# Binder design against a DUF4249 domain-containing protein

Target, from the Bacteroidota/Chlorobiota group: MKNKIIIWMLGMIFFSCQKEIDLNLNSANSKIVIEGEILQNETAQVKISKTVDVDDANSYPAVSGAIVIIKDDLGNTEQLLETASGVYETSLLKGTEGRTYTLEVTVENNVYSAQSTMPQKVNLDDVKISISTFSPPGQTEDNYIVYPQFIDPLELGNNYRFIQSKNGEADPTIIVANDNIDNGVANSRPIFSQDFELKKGDTLTLEMMCIDKATYDYFFSLNQSQGNGPGGGTTPANPVSNIQGGALGYFSAYTSQKKIVLVN

Starting binder: SEADADFNNKLMPYLKRKLKKLKEGASGEEGKELLKELEKGFEKLEKMVEQNEDPEEARILIWEFLIFFNKVLKKLKKHFRKKRRRRR

The predicted pose of the binder on its target:
Amino acid sequence: MKNKIIIWMLGMIFFSCQKEIDLNLNSANSKIVIEGEILQNETAQVKISKTVDVDDANSYPAVSGAIVIIKDDLGNTEQLLETASGVYETSLLKGTEGRTYTLEVTVENNVYSAQSTMPQKVNLDDVKISISTFSPPGQTEDNYIVYPQFIDPLELGNNYRFIQSKNGEADPTIIVANDNIDNGVANSRPIFSQDFELKKGDTLTLEMMCIDKATYDYFFSLNQSQGNGPGGGTTPANPVSNIQGGALGYFSAYTSQKKIVLVN
Amino acid sequence: SEADADFNNKLMPYLKRKLKKLKEGASGEEGKELLKELEKGFEKLEKMVEQNEDPEEARILIWEFLIFFNKVLKKLKKHFRKKRRRRR
């Protein structure tokens, strides 16, 4: 376990040296993409689409007419209503910490299933922005670094996802962390994003999501399949999905907290 | 903490080896300048970590360096892509 912590951190840092992913432009075999989410105290949403040629990367066509069912571990069951093309929502079932949810999606004759447990919430106490000791070559402006402030519980198994934006513009970088490092102590890890740079006067929004291990594995492996993962230069592979039945995507029950910070 | 010190002691030699390999592969005046800046940054990191009595603060400095390191590596990759296009 201790050796895994060190290897994991080292791998995360050298993503930029990885070989670009060569995509197969033959799109004759479209795949179903399921992106299901249950936010704490909110109804669930499941988006269903299908893959297309890589040259049409701005959108995937919606998949209408699916049968979408979510069950919880208390025996509650709800069939989701299609509220927009390819968008399915619960009306009554909402996310609750510690609950395990099972998703079942039927598209024509194909059945897909997934399971996700909403973790206990870890409080985001603050977001600190500091000026780095190290300045990239040719840069005259301060190099700002974002440090989410939270205390990781002593027990292992906590996983996090971060989403940030500046001045309303979202950072598309996949940012996930587990508790193999800083377990049981205050977090010392910064947000690690290559193309996201802050300047004085920017307004940063940082979202911290508490996610289960399956969600962590999906986004971690998705990052690797795009050539950004740890381990430096490995052959890209399909993301590890928690959806059974051959669909792409994920099903995630999670908590979310946001902080807004002005860069001084 | 002992975990912070163990992390620092394993990561610093790894970074030194990685930097050495990058220097051996460097070509062109711009690429060598970027690698000189990486080396200067690493030497600064080494000095600050050696002088720091608190392993947690040393680890924070190492994190800051790693962000800097990746930004410079991105510039190096962009530089090498420009050279490939010129050769056609």

All structures and outcomes here are computed by a structural model, plausible but untested by experiment.

## 1. E64L + K71T

Binder E64 hydrogen-bonds to target T133 and Y147 and rests against F134 and I145. Binder K71 meets target P136 and hydrogen-bonds to N143. What happens with leucine and threonine here?

Prediction: The pair is expected to weaken binding, and the model cannot place the binder reliably. Leucine cannot supply glutamate's hydrogen bonds, a plausible cause, though K71T may contribute. Both replacements are dropped.

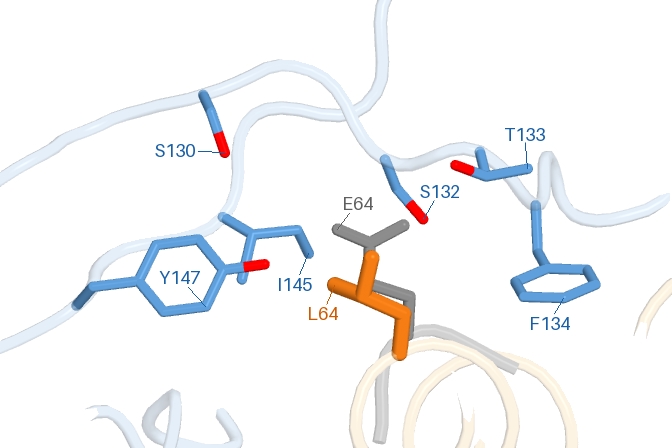
E64L near target T133, F134, I145 and Y147, with the old side chain gray, the new one orange and target residues blue. In every panel, a dashed line is a polar contact in that particular model; the text counts only contacts that most of the models share.

## 2. I67L

Binder I67, on helix 3, sits against target I145, P190 and F192. Does the branching of its side chain matter?

Prediction: Leucine is predicted to be tolerated. It reaches the same three residues, so this hydrophobic patch seems to accept either shape. With no gain, I67 stays.

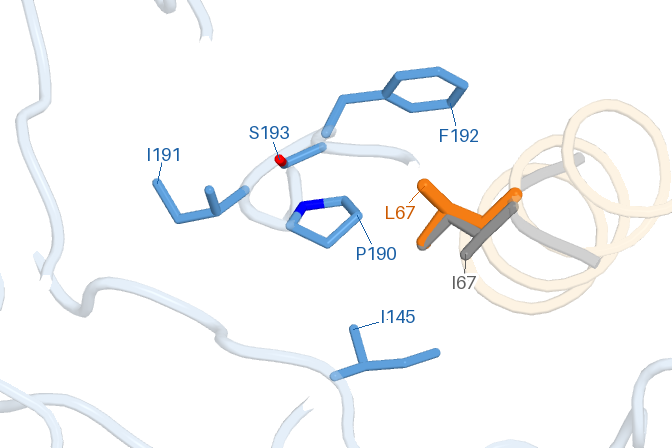
I67L beside target I145, P190 and F192.

## 3. L45I

Binder L45, on helix 2, leans on target F134. How does isoleucine compare?

Prediction: This replacement is predicted to be harmless. I45 still meets the target's aromatic ring, probably because size and hydrophobicity are conserved. Elsewhere, binder R59 loses its bonds to target D182 and S188 without evident cost. L45 stays.

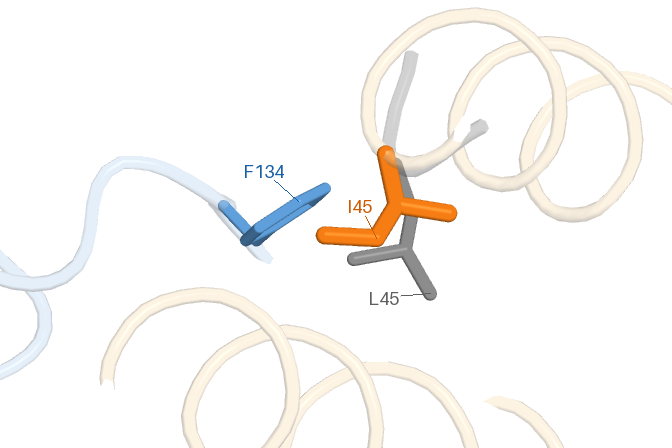
L45I beside target F134.

## 4. L61Y + I67L

Binder L61 only grazes target T133 and F134, while binder I67 contacts target I145, P190 and F192. What does a ring at 61 do alongside leucine at 67?

Prediction: Binding is expected to be essentially unchanged. Y61 remains peripheral and L67 keeps the same partners, so the added bulk apparently finds little to engage. Neither replacement is kept.

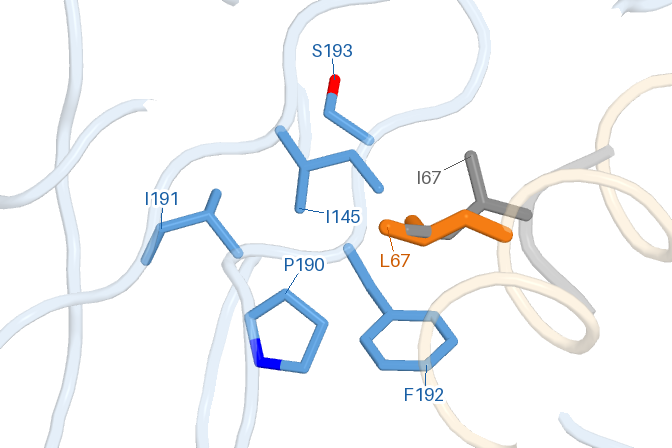
I67L beside target I145, P190 and F192.

## 5. E37I + K44N

On helix 2, binder E37 touches target P137. Binder K44 lies along target F134 and hydrogen-bonds to the T133 backbone. How does this loop respond to isoleucine and asparagine?

Prediction: The candidate is expected to be a weaker binder, with no dependable bound arrangement. Asparagine may be too short to replace lysine, or branched isoleucine may fit poorly by the proline. The two effects cannot be separated, and both replacements are discarded.

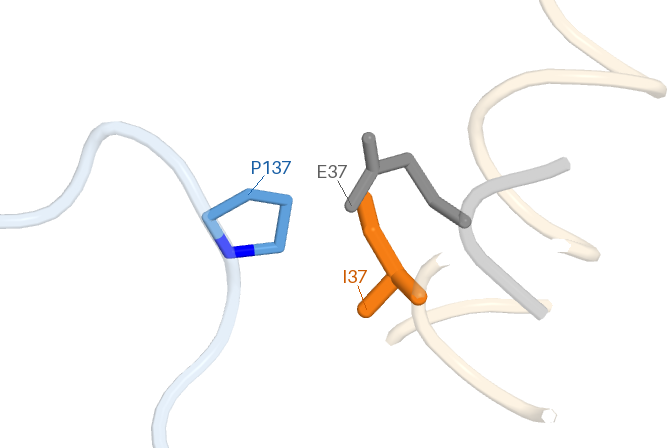
E37I beside target P137.

## 6. E64D

Binder E64 hydrogen-bonds to target Y147 and to both the side chain and backbone of T133. What if it is one carbon shorter?

Prediction: Aspartate is predicted to strengthen binding. D64 gives up target Y147 but adds a hydrogen bond to S132, keeping the T133 bonds and contact with F134 and I145. The shorter reach probably suits the loop's neighboring hydroxyl groups. This becomes the best design so far.

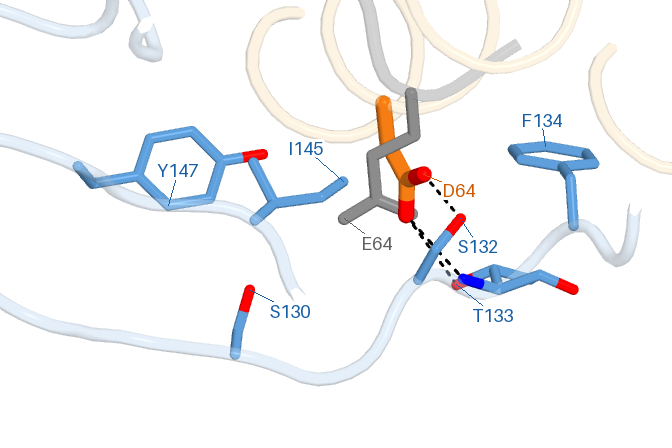
E64D among target S132, T133, F134, I145 and Y147.

## 7. L61F + F65I + K71W

Binder L61 skims target T133 and F134, and binder F65 rests on F134. In the current model, binder K71 hydrogen-bonds to target N143 and forms a salt bridge with E197. What follows from rearranging the aromatic residues?

Prediction: The combination is predicted to be severely damaging. F61 meets target T133 and F134, I65 retains F134, and W71 trades its polar bonds for P136. The binder shifts, and its K44 loses the target's T133 backbone. Added bulk or the missing ring at 65 could be responsible. None is kept.

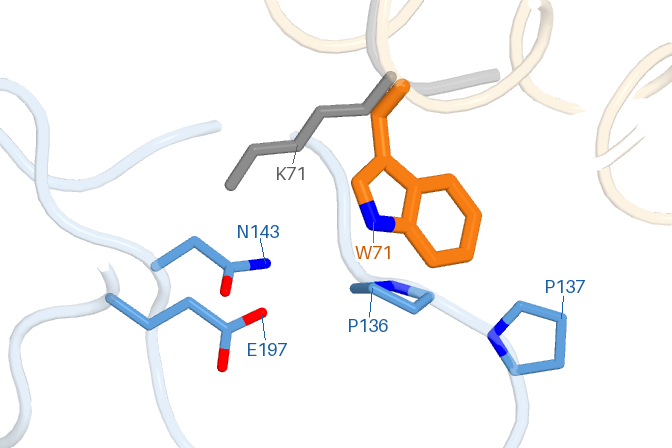
K71W near target P136, N143 and E197.

## 8. F7Y + E37A

Binder F7, on helix 1, contacts target M9, and binder E37 contacts target P137. What comes of adding a hydroxyl to one and trimming the other?

Prediction: Together they are predicted to be advantageous. A37 still touches target P137, suggesting that a small side chain suffices there, while Y7 has no consistent partner. These contacts do not explain the gain or show which replacement provides it. Both join the best design so far.

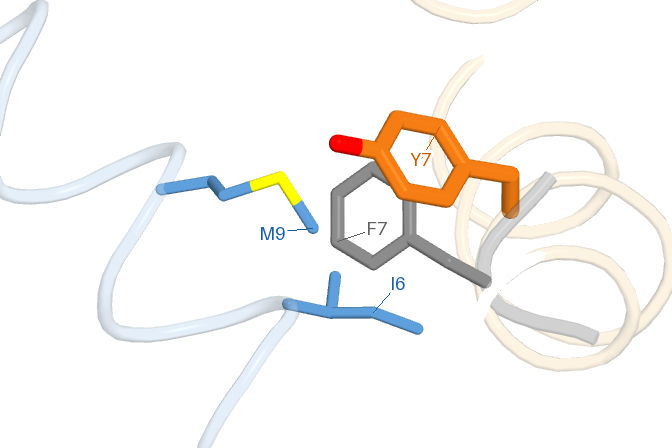
F7Y near target I6 and M9.

## 9. E29A + E56H + K75Q

Binder E29 has no regular target contact. Binder E56 brushes target A186, and binder K75 now only brushes P136 and P137. Does replacing these charged residues matter?

Prediction: A stronger binder is expected. H56 settles against target A186 and S188, and binder Y7 gains a hydrogen bond to S188, while A29 and Q75 stay marginal. Histidine may fit this loop better than glutamate, but its contribution is not isolated. All three carry forward into the best design so far.

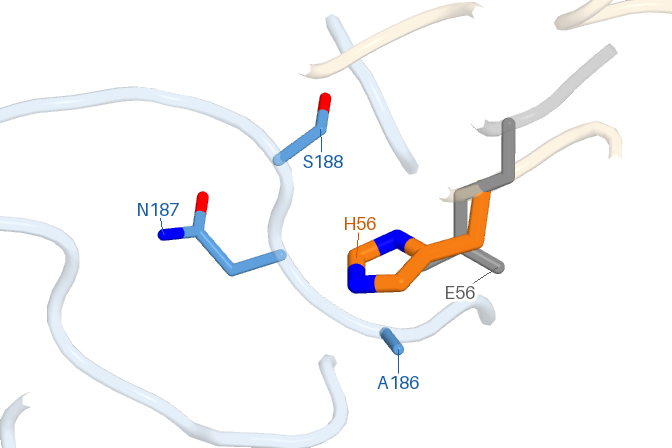
E56H beside target A186, N187 and S188.

## 10. Y14N + F68R

Binder Y14 lies against I6 and L10 of a target helix. Binder F68 covers target F134, S135 and P136. Can polar side chains stand in for these rings?

Prediction: The pair is predicted to be harmful. N14 loses its contacts, and although R68 hydrogen-bonds to target S132 and the Y144 backbone, the binder moves and its Y7 leaves target I181, D182 and S188. The new bonds probably cannot repay the lost aromatic packing. Both rings stay.

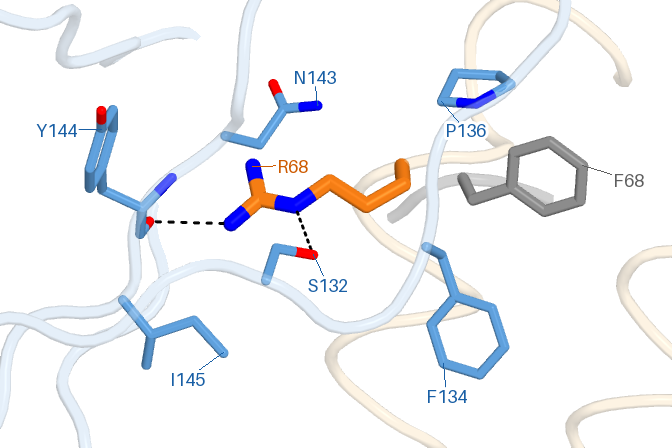
F68R near target S132, F134, P136 and Y144, with the old binder overlaid on the new pose.

## 11. E2D + D64A + F65I

Binder E2 forms a salt bridge with target K2. Binder D64 hydrogen-bonds to target S132 and T133, and binder F65 contacts F134. What if all three shrink?

Prediction: Binding is predicted to weaken sharply, and no reliable placement emerges. Alanine, like leucine earlier, leaves position 64 unable to make side-chain hydrogen bonds. That is a likely cause, but F65I also appeared in candidate 7, and E2D is not tested alone. All are dropped.

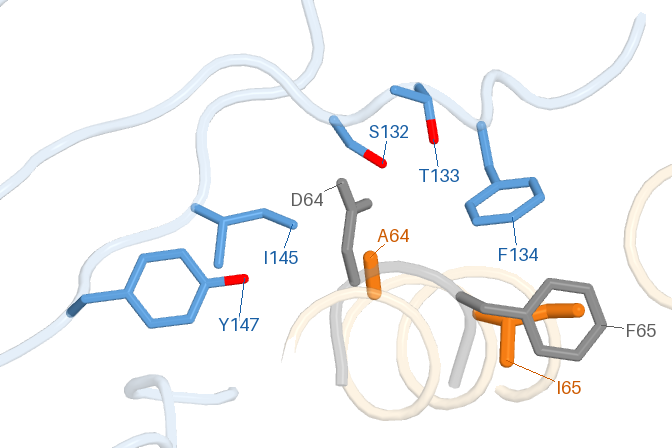
D64A + F65I near target S132, T133, F134 and I145.

## 12. R59K + K71Q

Binder R59 forms a salt bridge with target D182, while binder K71 touches target P136 and hydrogen-bonds to N143. How do lysine and glutamine fare?

Prediction: Both together are predicted to be tolerated. K59 keeps the salt bridge and touches target S188, while Q71 retains only P136. The N143 bond therefore looks dispensable. The best design so far is unchanged.

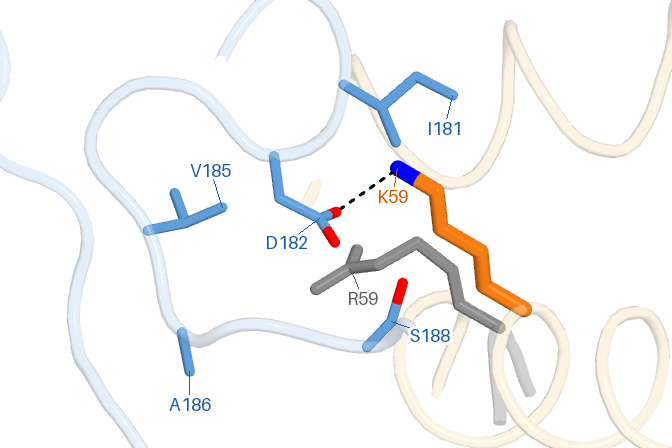
R59K near target I181, D182 and S188.

## 13. R59K

Binder R59 pairs with target D182. What does lysine do there on its own?

Prediction: It is predicted to be harmless. The salt bridge persists, so either positive side chain appears adequate. As in candidate 12, binder Y7 loses its hydrogen bonds to target D182 and S188, while binder W63 gains I181. The similar outcomes suggest that K71Q had little effect. R59 stays.

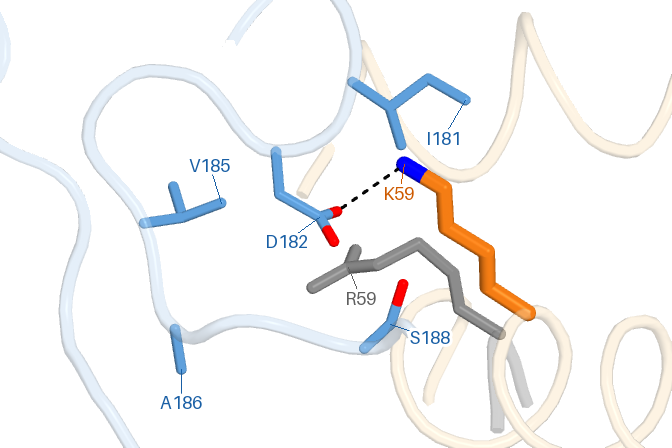
R59K near target D182, A186 and S188.

## 14. W63F + F65A

Binder W63 spans target M9 and I13 in a helix and S188, R189 and P190 in a loop. Binder F65 adjoins target F134. What do smaller side chains do here?

Prediction: This candidate is expected to bind more weakly. F63 keeps the loop but loses the target helix, A65 still touches F134, and binder Y7 loses its hydrogen bonds. Reduced hydrophobic coverage at either position is a likely explanation. Neither replacement is kept.

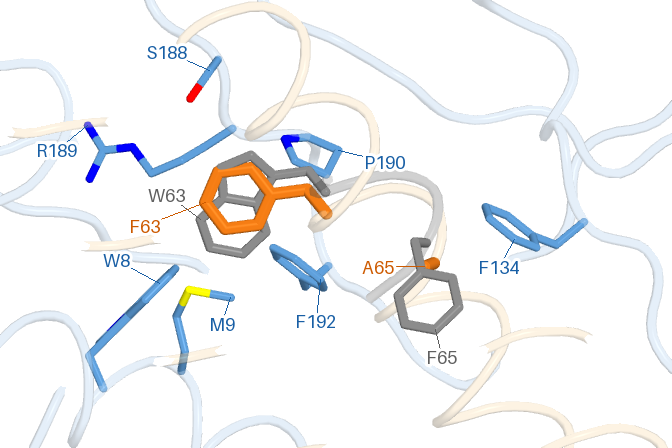
W63F + F65A near target M9, F134, R189 and P190.

## 15. G41V + H56I + I67M

Binder G41 just reaches target F134, binder H56 rests against target A186 and S188, and binder I67 contacts target I145, P190 and F192. How does this hydrophobic trio compare?

Prediction: It is predicted to be very damaging. V41 meets target F134, but I56 loses its contacts and M67 loses I145. Binder K44 and Y7 also lose hydrogen bonds. Valine may crowd the F134 loop, though any of the three could be responsible. All are discarded.

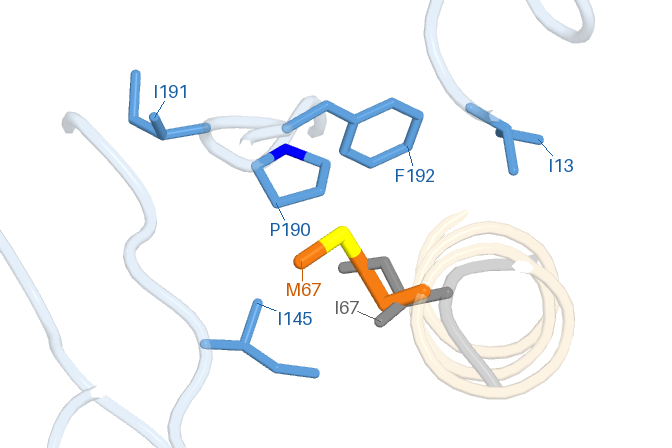
I67M near target I145, P190 and F192.

## What this target wants

The best design overall is candidate 9, carrying F7Y + E29A + E37A + E56H + E64D + K75Q. It is predicted to bind far more strongly than the start, with a confidently modelled interface.

Final binder: SEADADYNNKLMPYLKRKLKKLKEGASGAEGKELLKALEKGFEKLEKMVEQNEDPHEARILIWDFLIFFNKVLKQLKKHFRKKRRRRR

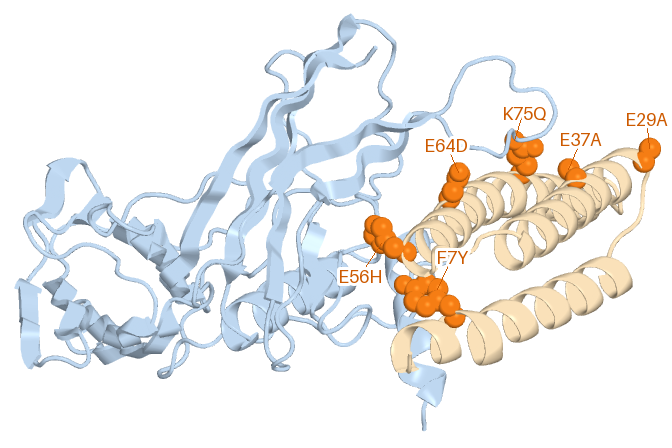
The final complex, with the target pale blue, the binder pale orange and side chains that differ from the start as orange spheres.

The predictions favor an interface centered on binder helix 3. Position 64 does best with a short hydrogen-bond acceptor facing target S132 and T133, and aspartate there is the only gain traced to one replacement. Around it, they favor tryptophan at 63 bridging the target's helix and P190 loop, phenylalanines at 65 and 68 against target F134, and isoleucine or leucine at 67 against target I145, P190 and F192.

Supporting binder positions are K44 at the target's T133 backbone, leucine or isoleucine at 45, Y14 on the target helix, and arginine or lysine at 59 opposite target D182. Binder Y7, A37 and H56 arrive in favorable combinations, and position 71 accepts glutamine.

The predictions argue against nonpolar side chains at binder position 64, removing the rings at 14, 65 or 68, shrinking W63 or K44, and adding bulk at 41 or 71. These cautions come from combined replacements, so each is provisional.